# Designing a minibinder for a UBC core domain-containing protein

The target is a UBC core domain-containing protein from the PVC group, possibly just one domain of it.

Target sequence: MSDGNLIHPRRVLAEVELVSSHFGEVQFEDNWVLVWGFDLPDTFNRSISKLLIVLPNNYPESPPADLYLIKGLKKNGKTPEHYFEDKYGDSDIRKKGYAWYSIHFYSWNANALSMIRGDNLLVAINALYDALKFDEGER

Starting binder sequence: MKKKRILLLVFAPKNLREALKNFLKAKGLPVYIFKVSDDLVAIVIVPPEETDEEKEKLEEIKKALKEKYGVDAEVYGEDDLDEALDLIEEKAK

Predicted structure:
């Protein structure tokens, strides 16, 4: 029996299209999702970043495994907290111009039958936005 | 009012993956790629809605894929989307 590396195609396709309806162009390959136009809080030196999300094979049972933003981001002129350009995550991804972002999805609770009745990628992306906005005491 | 969906499904050997990706991205359509096995990928293209114009565009792409790369593709309308997704899962077994 070969179950290969196939991620759950119906769920992923539905969630990628949900994300696309909020953020525009989204790309999916293998086990990663690329959001081309992730909006950054207005304290950042850029208004938009690419956002690369790596999914576990059992997604949505487990939350996203890794999140990456573009390199070169500054928040209020300083290196953002939890943002690492030269360590953590997959070094091949980082060499392609990405920085690894440390985020934990506490109490991840996806609904296998309904993406909107539990946690999903849009929830995860919104959590990242909140982490970027509030982790350095900005408000 | 919910828009009806249409998709194009291509199964291709992994050695054609990058050429097919580049060809399809040049058409300005979203390209989703599922790793089905070590040798096979499933490429899915989903236009924003099922219109006569989008159907014709997908049929032209289907023809070009056969002529240029020798790969078969199938177009699935809203009533057949589950069949397409089931086929991806079946090939991954």
């Amino acid at each position: 029996m070969s179950d290969g590396n196939l991620i759950h195609p119906r769920r992923v396709l539905a969630e990628v299209e949900l994300v696309s309806s909020h953020f525009g162009e989204v790309q999916f390959e293998d086990n990663w999702v690329l959001v081309w136009g992730f909006d950054l809080p207005d304290t950042f030196n850029r208004s938009i970043s690419k956002l690369l999300i790596v999914l576990p094979n059992n997604y949505p049972e487990s939350p996203p495994a890794d999140l990456y933003l573009i390199k070169g981001l500054k928040k209020n002129g300083k290196t953002p907290e939890h943002y690492f350009e030269d360590k953590y995550g997959d070094s091949d991804i980082r060499k392609k111009g990405y920085a690894w972002y440390s985020i934990h999805f506490y109490s991840w609770n996806a609904n296998a039958l309904s993406m909107i009745r539990g946690d999903n990628l849009l929830v995860a992306i919104n959590a990242l936005y909140d982490a970027l906005k509030f982790d350095e005491g900005e408000r | 009012m919910k828009k009806k969906r249409i998709l194009l499904l291509v199964f291709a050997p992994k050695n054609l993956r990058e050429a097919l990706k580049n060809f399809l991205k040049a058409k300005g359509l979203p390209v989703y790629i599922f790793k089905v096995s070590d040798d096979l990928v499933a490429i899915v293209i989903v236009p924003p809605e099922e219109t006569d114009e989008e159907k014709e565009k997908l049929e032209e792409i289907k023809k070009a894929l056969k002529e240029k790369y020798g790969v078969d593709a199938e177009v699935y309308g809203e009533d057949d989307l589950d069949e397409a997704l089931d086929l991806i899962e079946e090939k991954a077994k």

All structures and outcomes below are computed predictions, and none has been tested at the bench.

## Candidate 1: R5F/Y32F/V46L/L85R

The starting design is the first incumbent, the best binder so far. Its Y32, on strand 2, rests against target L13, V16 and F28, and its L85, on helix 3, against target R10. Binder R5 grazes target E17, while V46 grazes both L13 and E17.

Predicted binding under these replacements is severely impaired, and the model cannot place the binder reliably. An arginine beside target R10 may be repelled, but any of the four changes could be responsible.

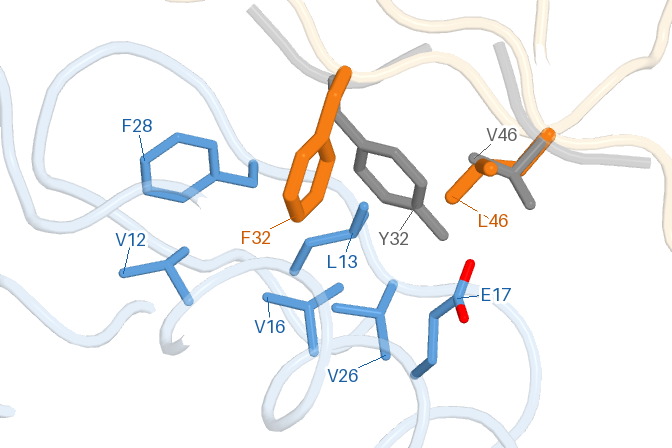
Y32F and V46L overlaid on the earlier pose near target L13, V16, E17 and F28, with old side chains gray, new ones orange and target residues blue. Only one of the repeated predictions is pictured each time, with dashes for its possible hydrogen bonds; only those that persist from model to model count as bonds in the text.

## Candidate 2: K21H/E89L/A92I

Binder K21, on helix 1, forms a salt bridge with target E29. On helix 3, E89 lies against target P9 and A92 against target L6.

It seems that this set, placed in the incumbent, is highly unfavorable to predicted binding. No dependable complex emerges. Histidine is mostly neutral and would probably give up the salt bridge, while isoleucine may be too bulky for the alanine's place.

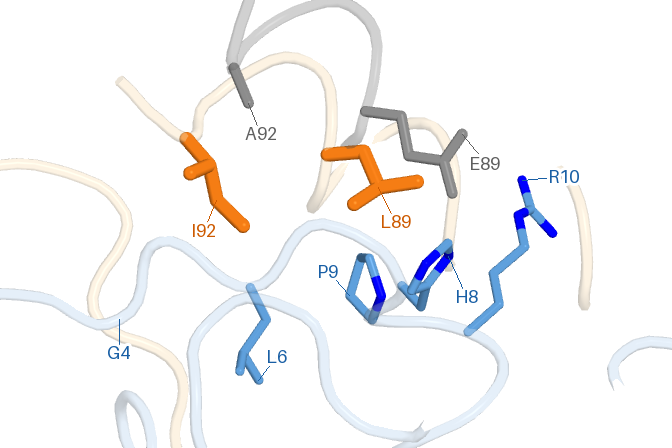
E89L and A92I beside target L6, P9 and R10.

## Candidate 3: Y32L/D82H

Binder Y32 covers the hydrophobic patch of target L13, V16 and F28. D82, on helix 3, pairs with the charge of target R10.

This candidate vs. the incumbent: stronger in the prediction, so both replacements are carried forward. L32 keeps the tyrosine's partners, whereas H82 only brushes R10, and binder F34 loses touch with target I7. Since a salt bridge disappears, a better fit of leucine to the patch is the likelier explanation, though neither change is tested alone.

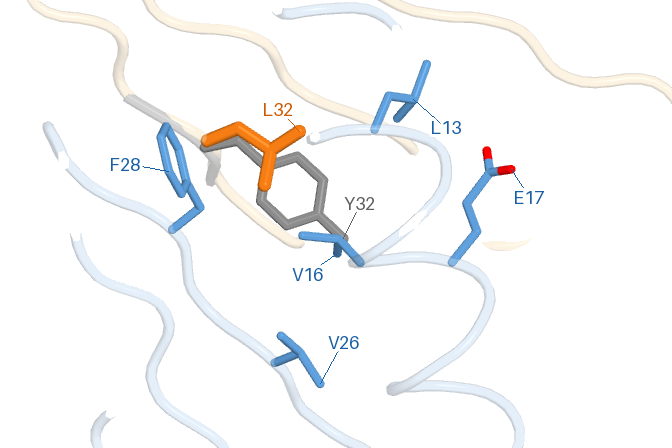
Y32L among target L13, V16 and F28.

## Candidate 4: R5W/L32E/I33M/E89Q

In the new incumbent, loop residue R5 makes a salt bridge with target E17, L32 fills the hydrophobic patch and E89 meets target P9. Binder I33 leans on target E29 and hydrogen-bonds, backbone to backbone, with target F28 and D30.

Modelled binding under these replacements is greatly impaired, and the binder's position becomes uncertain. Burying glutamate among hydrophobic residues is usually costly, making L32E a natural suspect. Tryptophan also cannot replace the charge of R5.

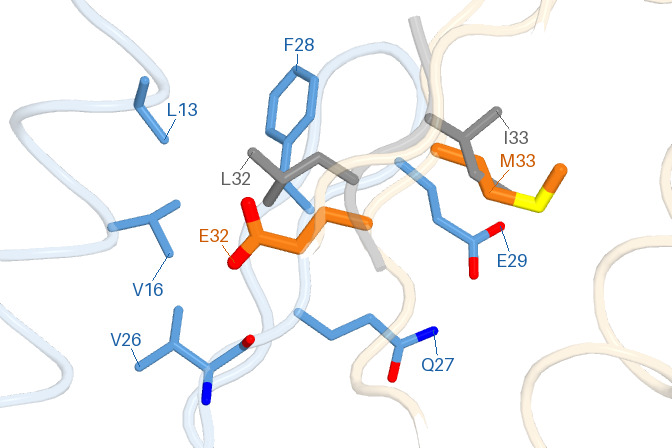
L32E and I33M overlaid on the earlier pose near target L13, V16, F28 and E29.

## Candidate 5: R5K/K25R/I33E/E89F

Binder R5 pairs with target E17, and K25, on helix 1, skims target Q27. I33 runs along target F28, E29 and D30, and E89 touches target P9.

This combination appears highly unfavorable to binding in the model, which finds no convincing arrangement. The first two replacements conserve charge. I33E, however, would put an acid beside target E29 and D30, and E89F adds a large ring near P9, so these seem the likelier causes.

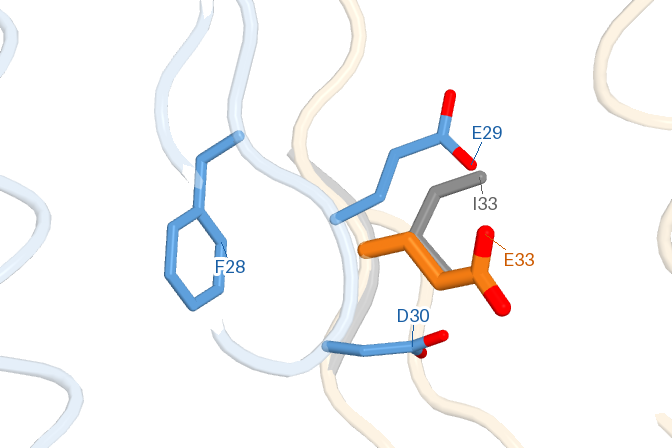
I33E overlaid on the earlier pose beside target F28, E29 and D30.

## Candidate 6: R5F/F11K/L32F

Binder R5 supplies the salt bridge to target E17, and L32 contacts target L13, V16 and F28. F11, on strand 1, has no lasting target partner.

These replacements vs. the incumbent: far weaker predicted binding, with no trustworthy placement. R5F and phenylalanine at 32 also occurred together in candidate 1, so their effects remain entangled. F11K could additionally disturb the binder's own fold.

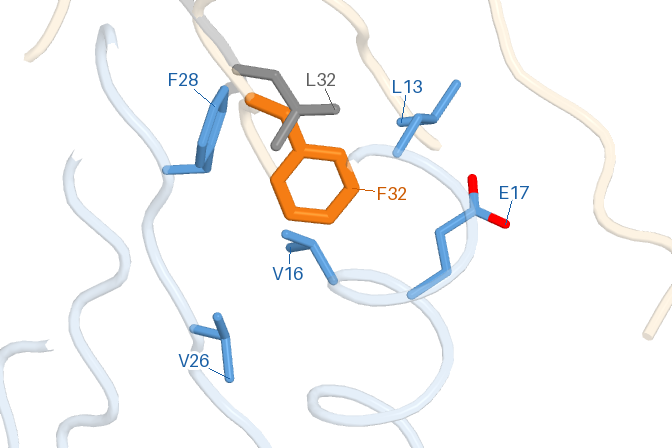
L32F near target L13, V16 and F28.

## Candidate 7: R5K/R17K/E89F

Binder R17, on helix 1, forms salt bridges with target E29 and D30. R5 pairs with target E17, and E89 sits against target P9.

Computed binding under this set is badly impaired, and the complex cannot be modelled with confidence. Lysine may span two acids less well than arginine's broad charged group does. Alternatively, the cause may be shared with candidate 5, which also carried R5K and E89F.

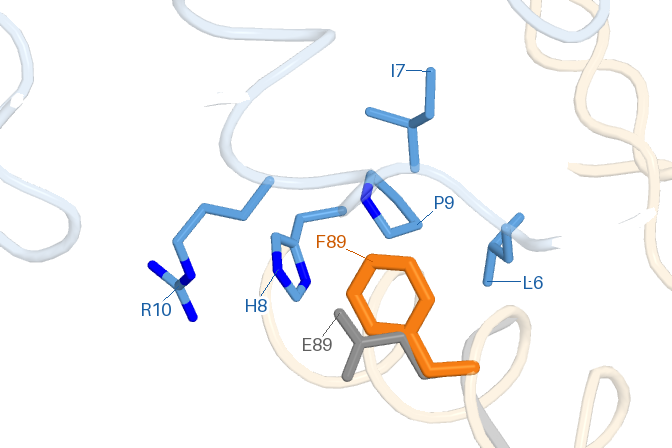
E89F overlaid on the earlier pose near target L6, P9 and R10.

## Candidate 8: K25R/L32A/F34Y

Binder F34, on strand 2, nestles among target L6, P9, V12 and F28. Nearby, L32 covers target L13, V16 and F28, while K25 only grazes target Q27.

The prediction suggests that these replacements are very unfavorable to binding, and it offers no reliable pose. Alanine would leave much of the patch unfilled, and tyrosine would push a hydroxyl into hydrophobic surroundings. Either could undermine the center of the interface.

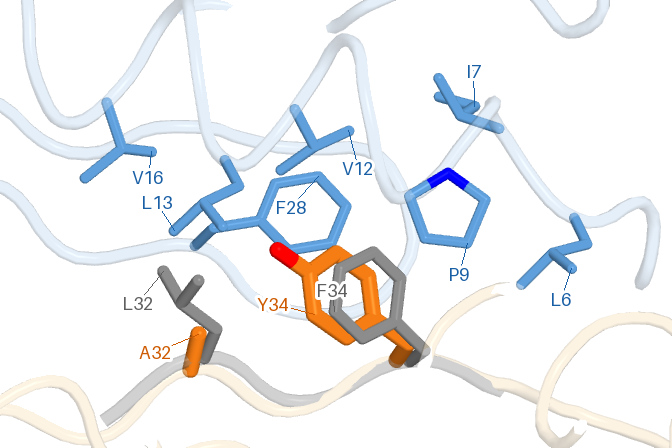
F34Y and L32A overlaid on the earlier pose among target L6, P9, V12, L13, V16 and F28.

## Candidate 9: L7Y/L81I/H82D

Neither binder L7, on strand 1, nor L81, on helix 3, consistently reaches the target. H82 makes only glancing contact with target R10.

This candidate vs. the incumbent: stronger as modelled, and it becomes the new incumbent. Y7 lies against target L13 and E17 and hydrogen-bonds to E17, plausibly because its ring and hydroxyl suit that mixed surface. D82 restores the salt bridge with R10, I81 brushes L13, and binder L32 now also reaches target V12. The gain belongs to the set as a whole.

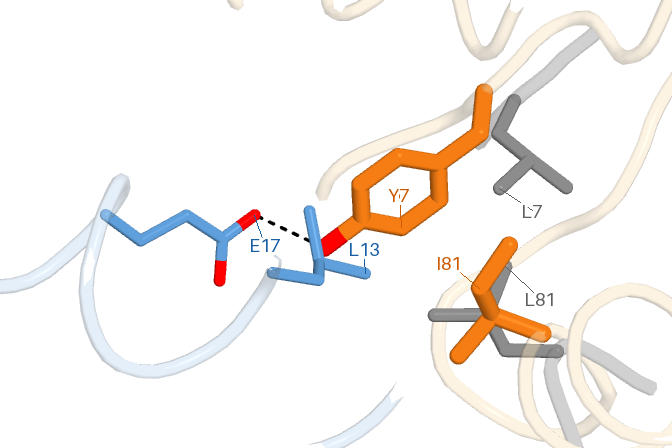
L7Y and L81I beside target L13 and E17.

## Candidate 10: R17H/K21N/V31Y

Binder R17 and K21 both form salt bridges with target E29, and R17 also engages target D30. V31, on strand 2, lightly touches target Q27 and F28.

Predicted binding under these replacements is impaired. H17 and N21 each hydrogen-bond to E29, but the salt bridges are gone. Y31 gains a hydrogen bond to Q27 and backbone bonds to target V26 and F28, while binder F34 loses target V12. The additions apparently fail to make up for the lost charge pairing.

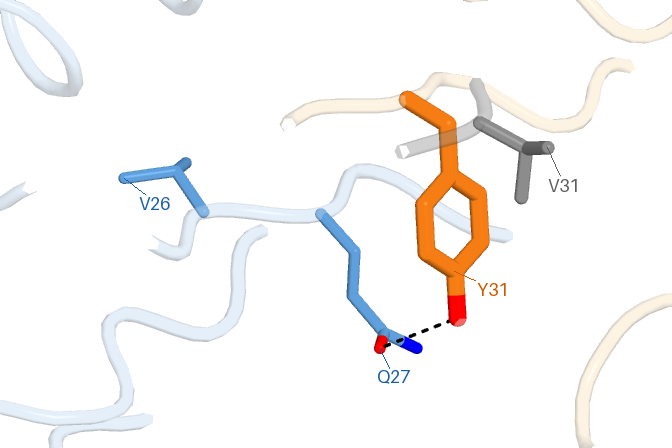
V31Y next to target V26 and Q27.

## Candidate 11: K25M/I33V/D82H/L85F

Binder K25 now rests on target W36, and I33 lines target F28, E29 and D30. D82 pairs with target R10, and L85 contacts target P9, R10 and L13.

It seems that this set is strongly unfavorable to modelled binding. V33 and F85 keep their predecessors' partners, and M25 adds target E25 and Q27. However, H82 gives up the salt bridge, binder F34 loses target V12, and E89 loses P9. Histidine at 82 featured in an earlier gain, so it may not be the whole explanation; the larger F85 could also shift helix 3.

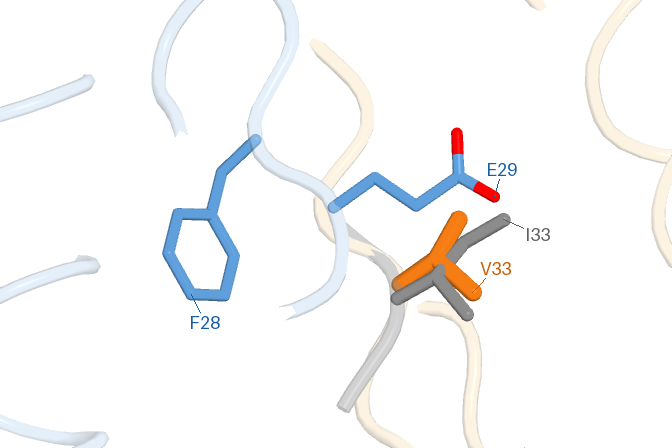
I33V alongside target F28 and E29.

## Candidate 12: K14E/P30T/I45V/K55R

Binder P30, on strand 2, just reaches target V26. K14 on helix 1, I45 on strand 3 and K55 on helix 2 have no persistent target contacts.

These replacements vs. the incumbent: stronger predicted binding, so all four are kept. T30 skims target V16 and V26, and the other three remain off the interface. Binder K25 gains a hydrogen bond to target Q27, while K21 lies less closely against target E29. These contacts do not really explain the gain, though removing a proline might regularize the strand.

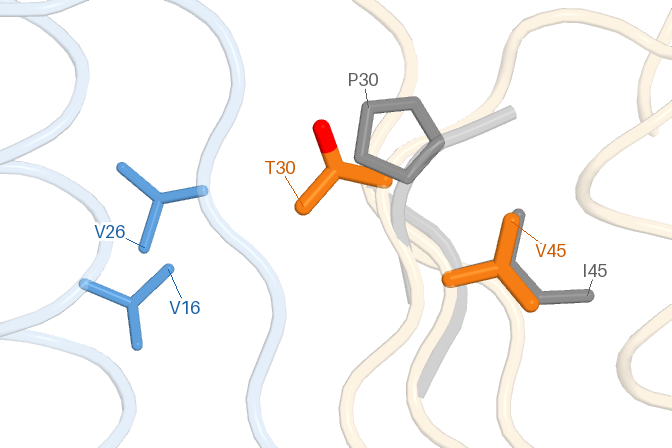
P30T and I45V, shown with target V16 and V26.

## Candidate 13: L32A/A92Y

Binder L32 spans target V12, L13, V16 and F28. A92 sits against target L6 and makes a backbone hydrogen bond to target S2.

Binding under this pair is predicted to be severely impaired. A32 retains only F28. Y92 spreads over target S2, L6 and P9 but lacks the hydrogen bond, and binder F34 loses L6. Added surface at the rim probably cannot compensate for a hollow at the center, and the tyrosine may itself crowd the site.

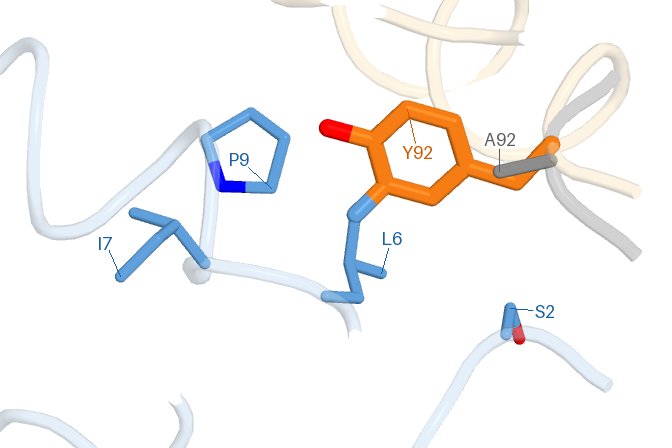
A92Y near target S2, L6 and P9.

## Candidate 14: R5V/E89T/A92I

Binder R5 pairs with target E17, E89 lies on target P9, and A92 contacts target S2 and L6.

This set appears unfavorable to computed binding. V5 and T89 barely reach their partners, I92 has no stable target contact, and binder F34 again loses L6. That loss accompanies both tyrosine and isoleucine at 92, suggesting that a small residue lets this edge close properly.

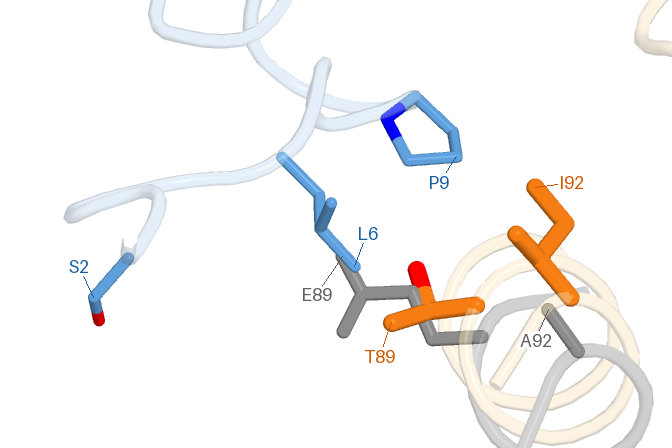
A92I and E89T with target S2, L6 and P9.

## Candidate 15: Y7A/L85Y

Binder Y7 contacts target L13 and E17, hydrogen-bonding to the latter. L85 lies across target P9, R10 and L13.

This pair vs. the incumbent: much weaker in the model. A7 falls short of the target, and Y85 keeps R10 and L13 but loses P9. Binder V44 picks up L13, yet the salt bridge from binder R5 to E17 disappears, as does the backbone bond the incumbent's V31 makes to target F28. The interface probably shifts, whether from the missing ring or the added one.

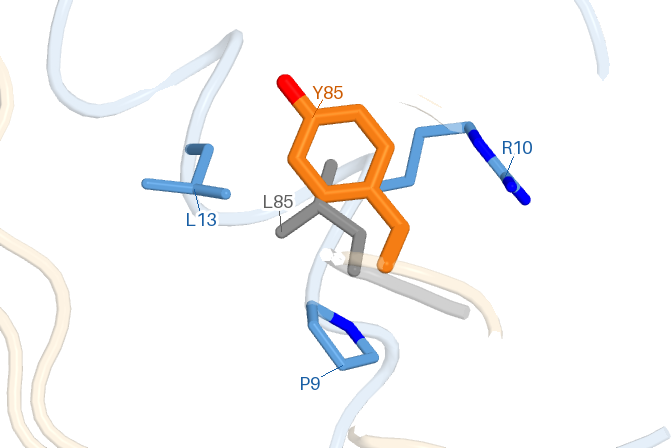
L85Y against target P9, R10 and L13.

## Candidate 16: Y7F/V31P/I88V

Binder Y7 hydrogen-bonds to target E17 and touches L13. V31 bonds to the backbone of target F28, and I88, on helix 3, contacts target L6 and P9.

Expected binding under these replacements is impaired. F7 no longer holds either partner, hinting that the hydroxyl anchors the ring. P31, which has no amide hydrogen, loses the backbone bond, and the shorter V88 only grazes L6 and P9. Binder L32 also loses target V12, and L85 loses L13. Each replacement may contribute.

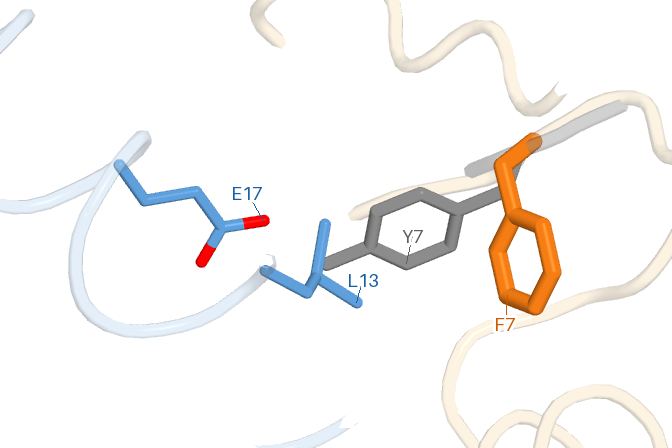
Y7F beside target L13 and E17.

## Candidate 17: R5K/K93R

Binder R5 forms its salt bridge with target E17, and the terminal K93 brushes target S2.

It seems that these replacements are about inconsequential for predicted binding, and the incumbent stays. K5 preserves the salt bridge and lies against E17, while R93 skims target M1 and D3. Either positive residue apparently serves at position 5, which turns suspicion toward the other replacements in candidates 5 and 7, although those had an earlier background.

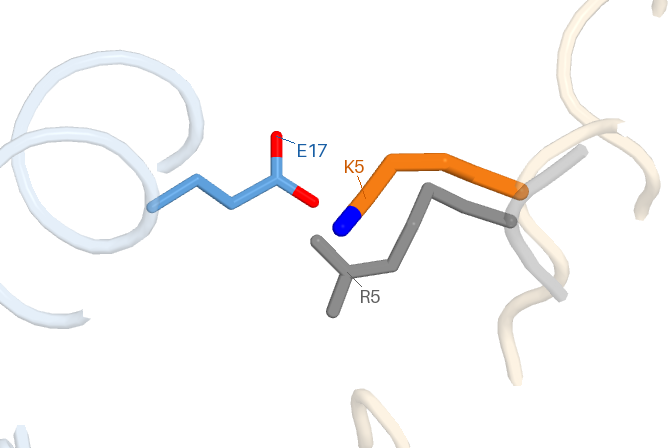
R5K next to target E17.

## The final design and what the target wants

Candidate 12 is the best overall. It differs from the start by L7Y/K14E/P30T/Y32L/I45V/K55R/L81I and is predicted to bind far better, with a confidently modelled interface.

Final binder sequence: MKKKRIYLLVFAPENLREALKNFLKAKGLTVLIFKVSDDLVAIVVVPPEETDEEREKLEEIKKALKEKYGVDAEVYGEDDIDEALDLIEEKAK

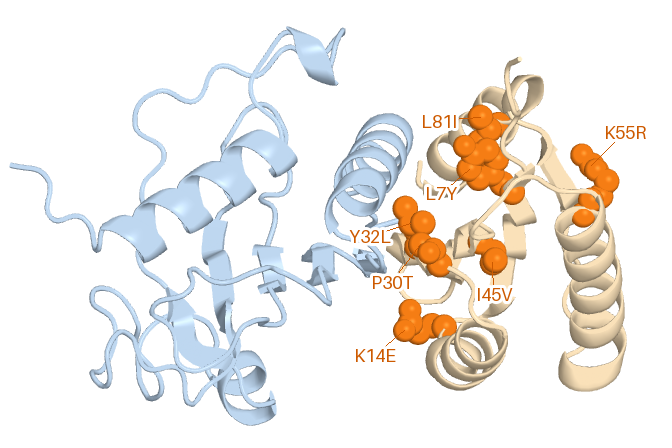
The final complex, with the target pale blue, the binder pale orange and side chains that differ from the start as orange spheres.

The predictions favor a binder strand that pairs with the target's backbone at F28 and D30, through binder V31 and I33. That strand should present leucine at 32 and phenylalanine at 34 to the hydrophobic surface of target L6, P9, V12, L13, V16 and F28. On helix 3, they favor aliphatic I81, L85 and I88, a retained E89 against target P9, and a small residue at 92.

Around this center, the favored chemistry complements the target's charges. Binder R17 and K21 face target E29, with R17 also reaching D30. Binder K25 meets target E25 and Q27, and D82 pairs with target R10. Target E17 is best served by tyrosine at binder position 7 and arginine or lysine at 5.

The predictions discourage alanine, phenylalanine or glutamate at binder position 32, proline at 31, an acid at 33, aromatics at 85, bulky residues at 89 or 92, and neutral substitutes for the basic residues facing target E17 and E29. Every candidate combines several replacements, so these preferences are inferences, firmest where a pattern recurs.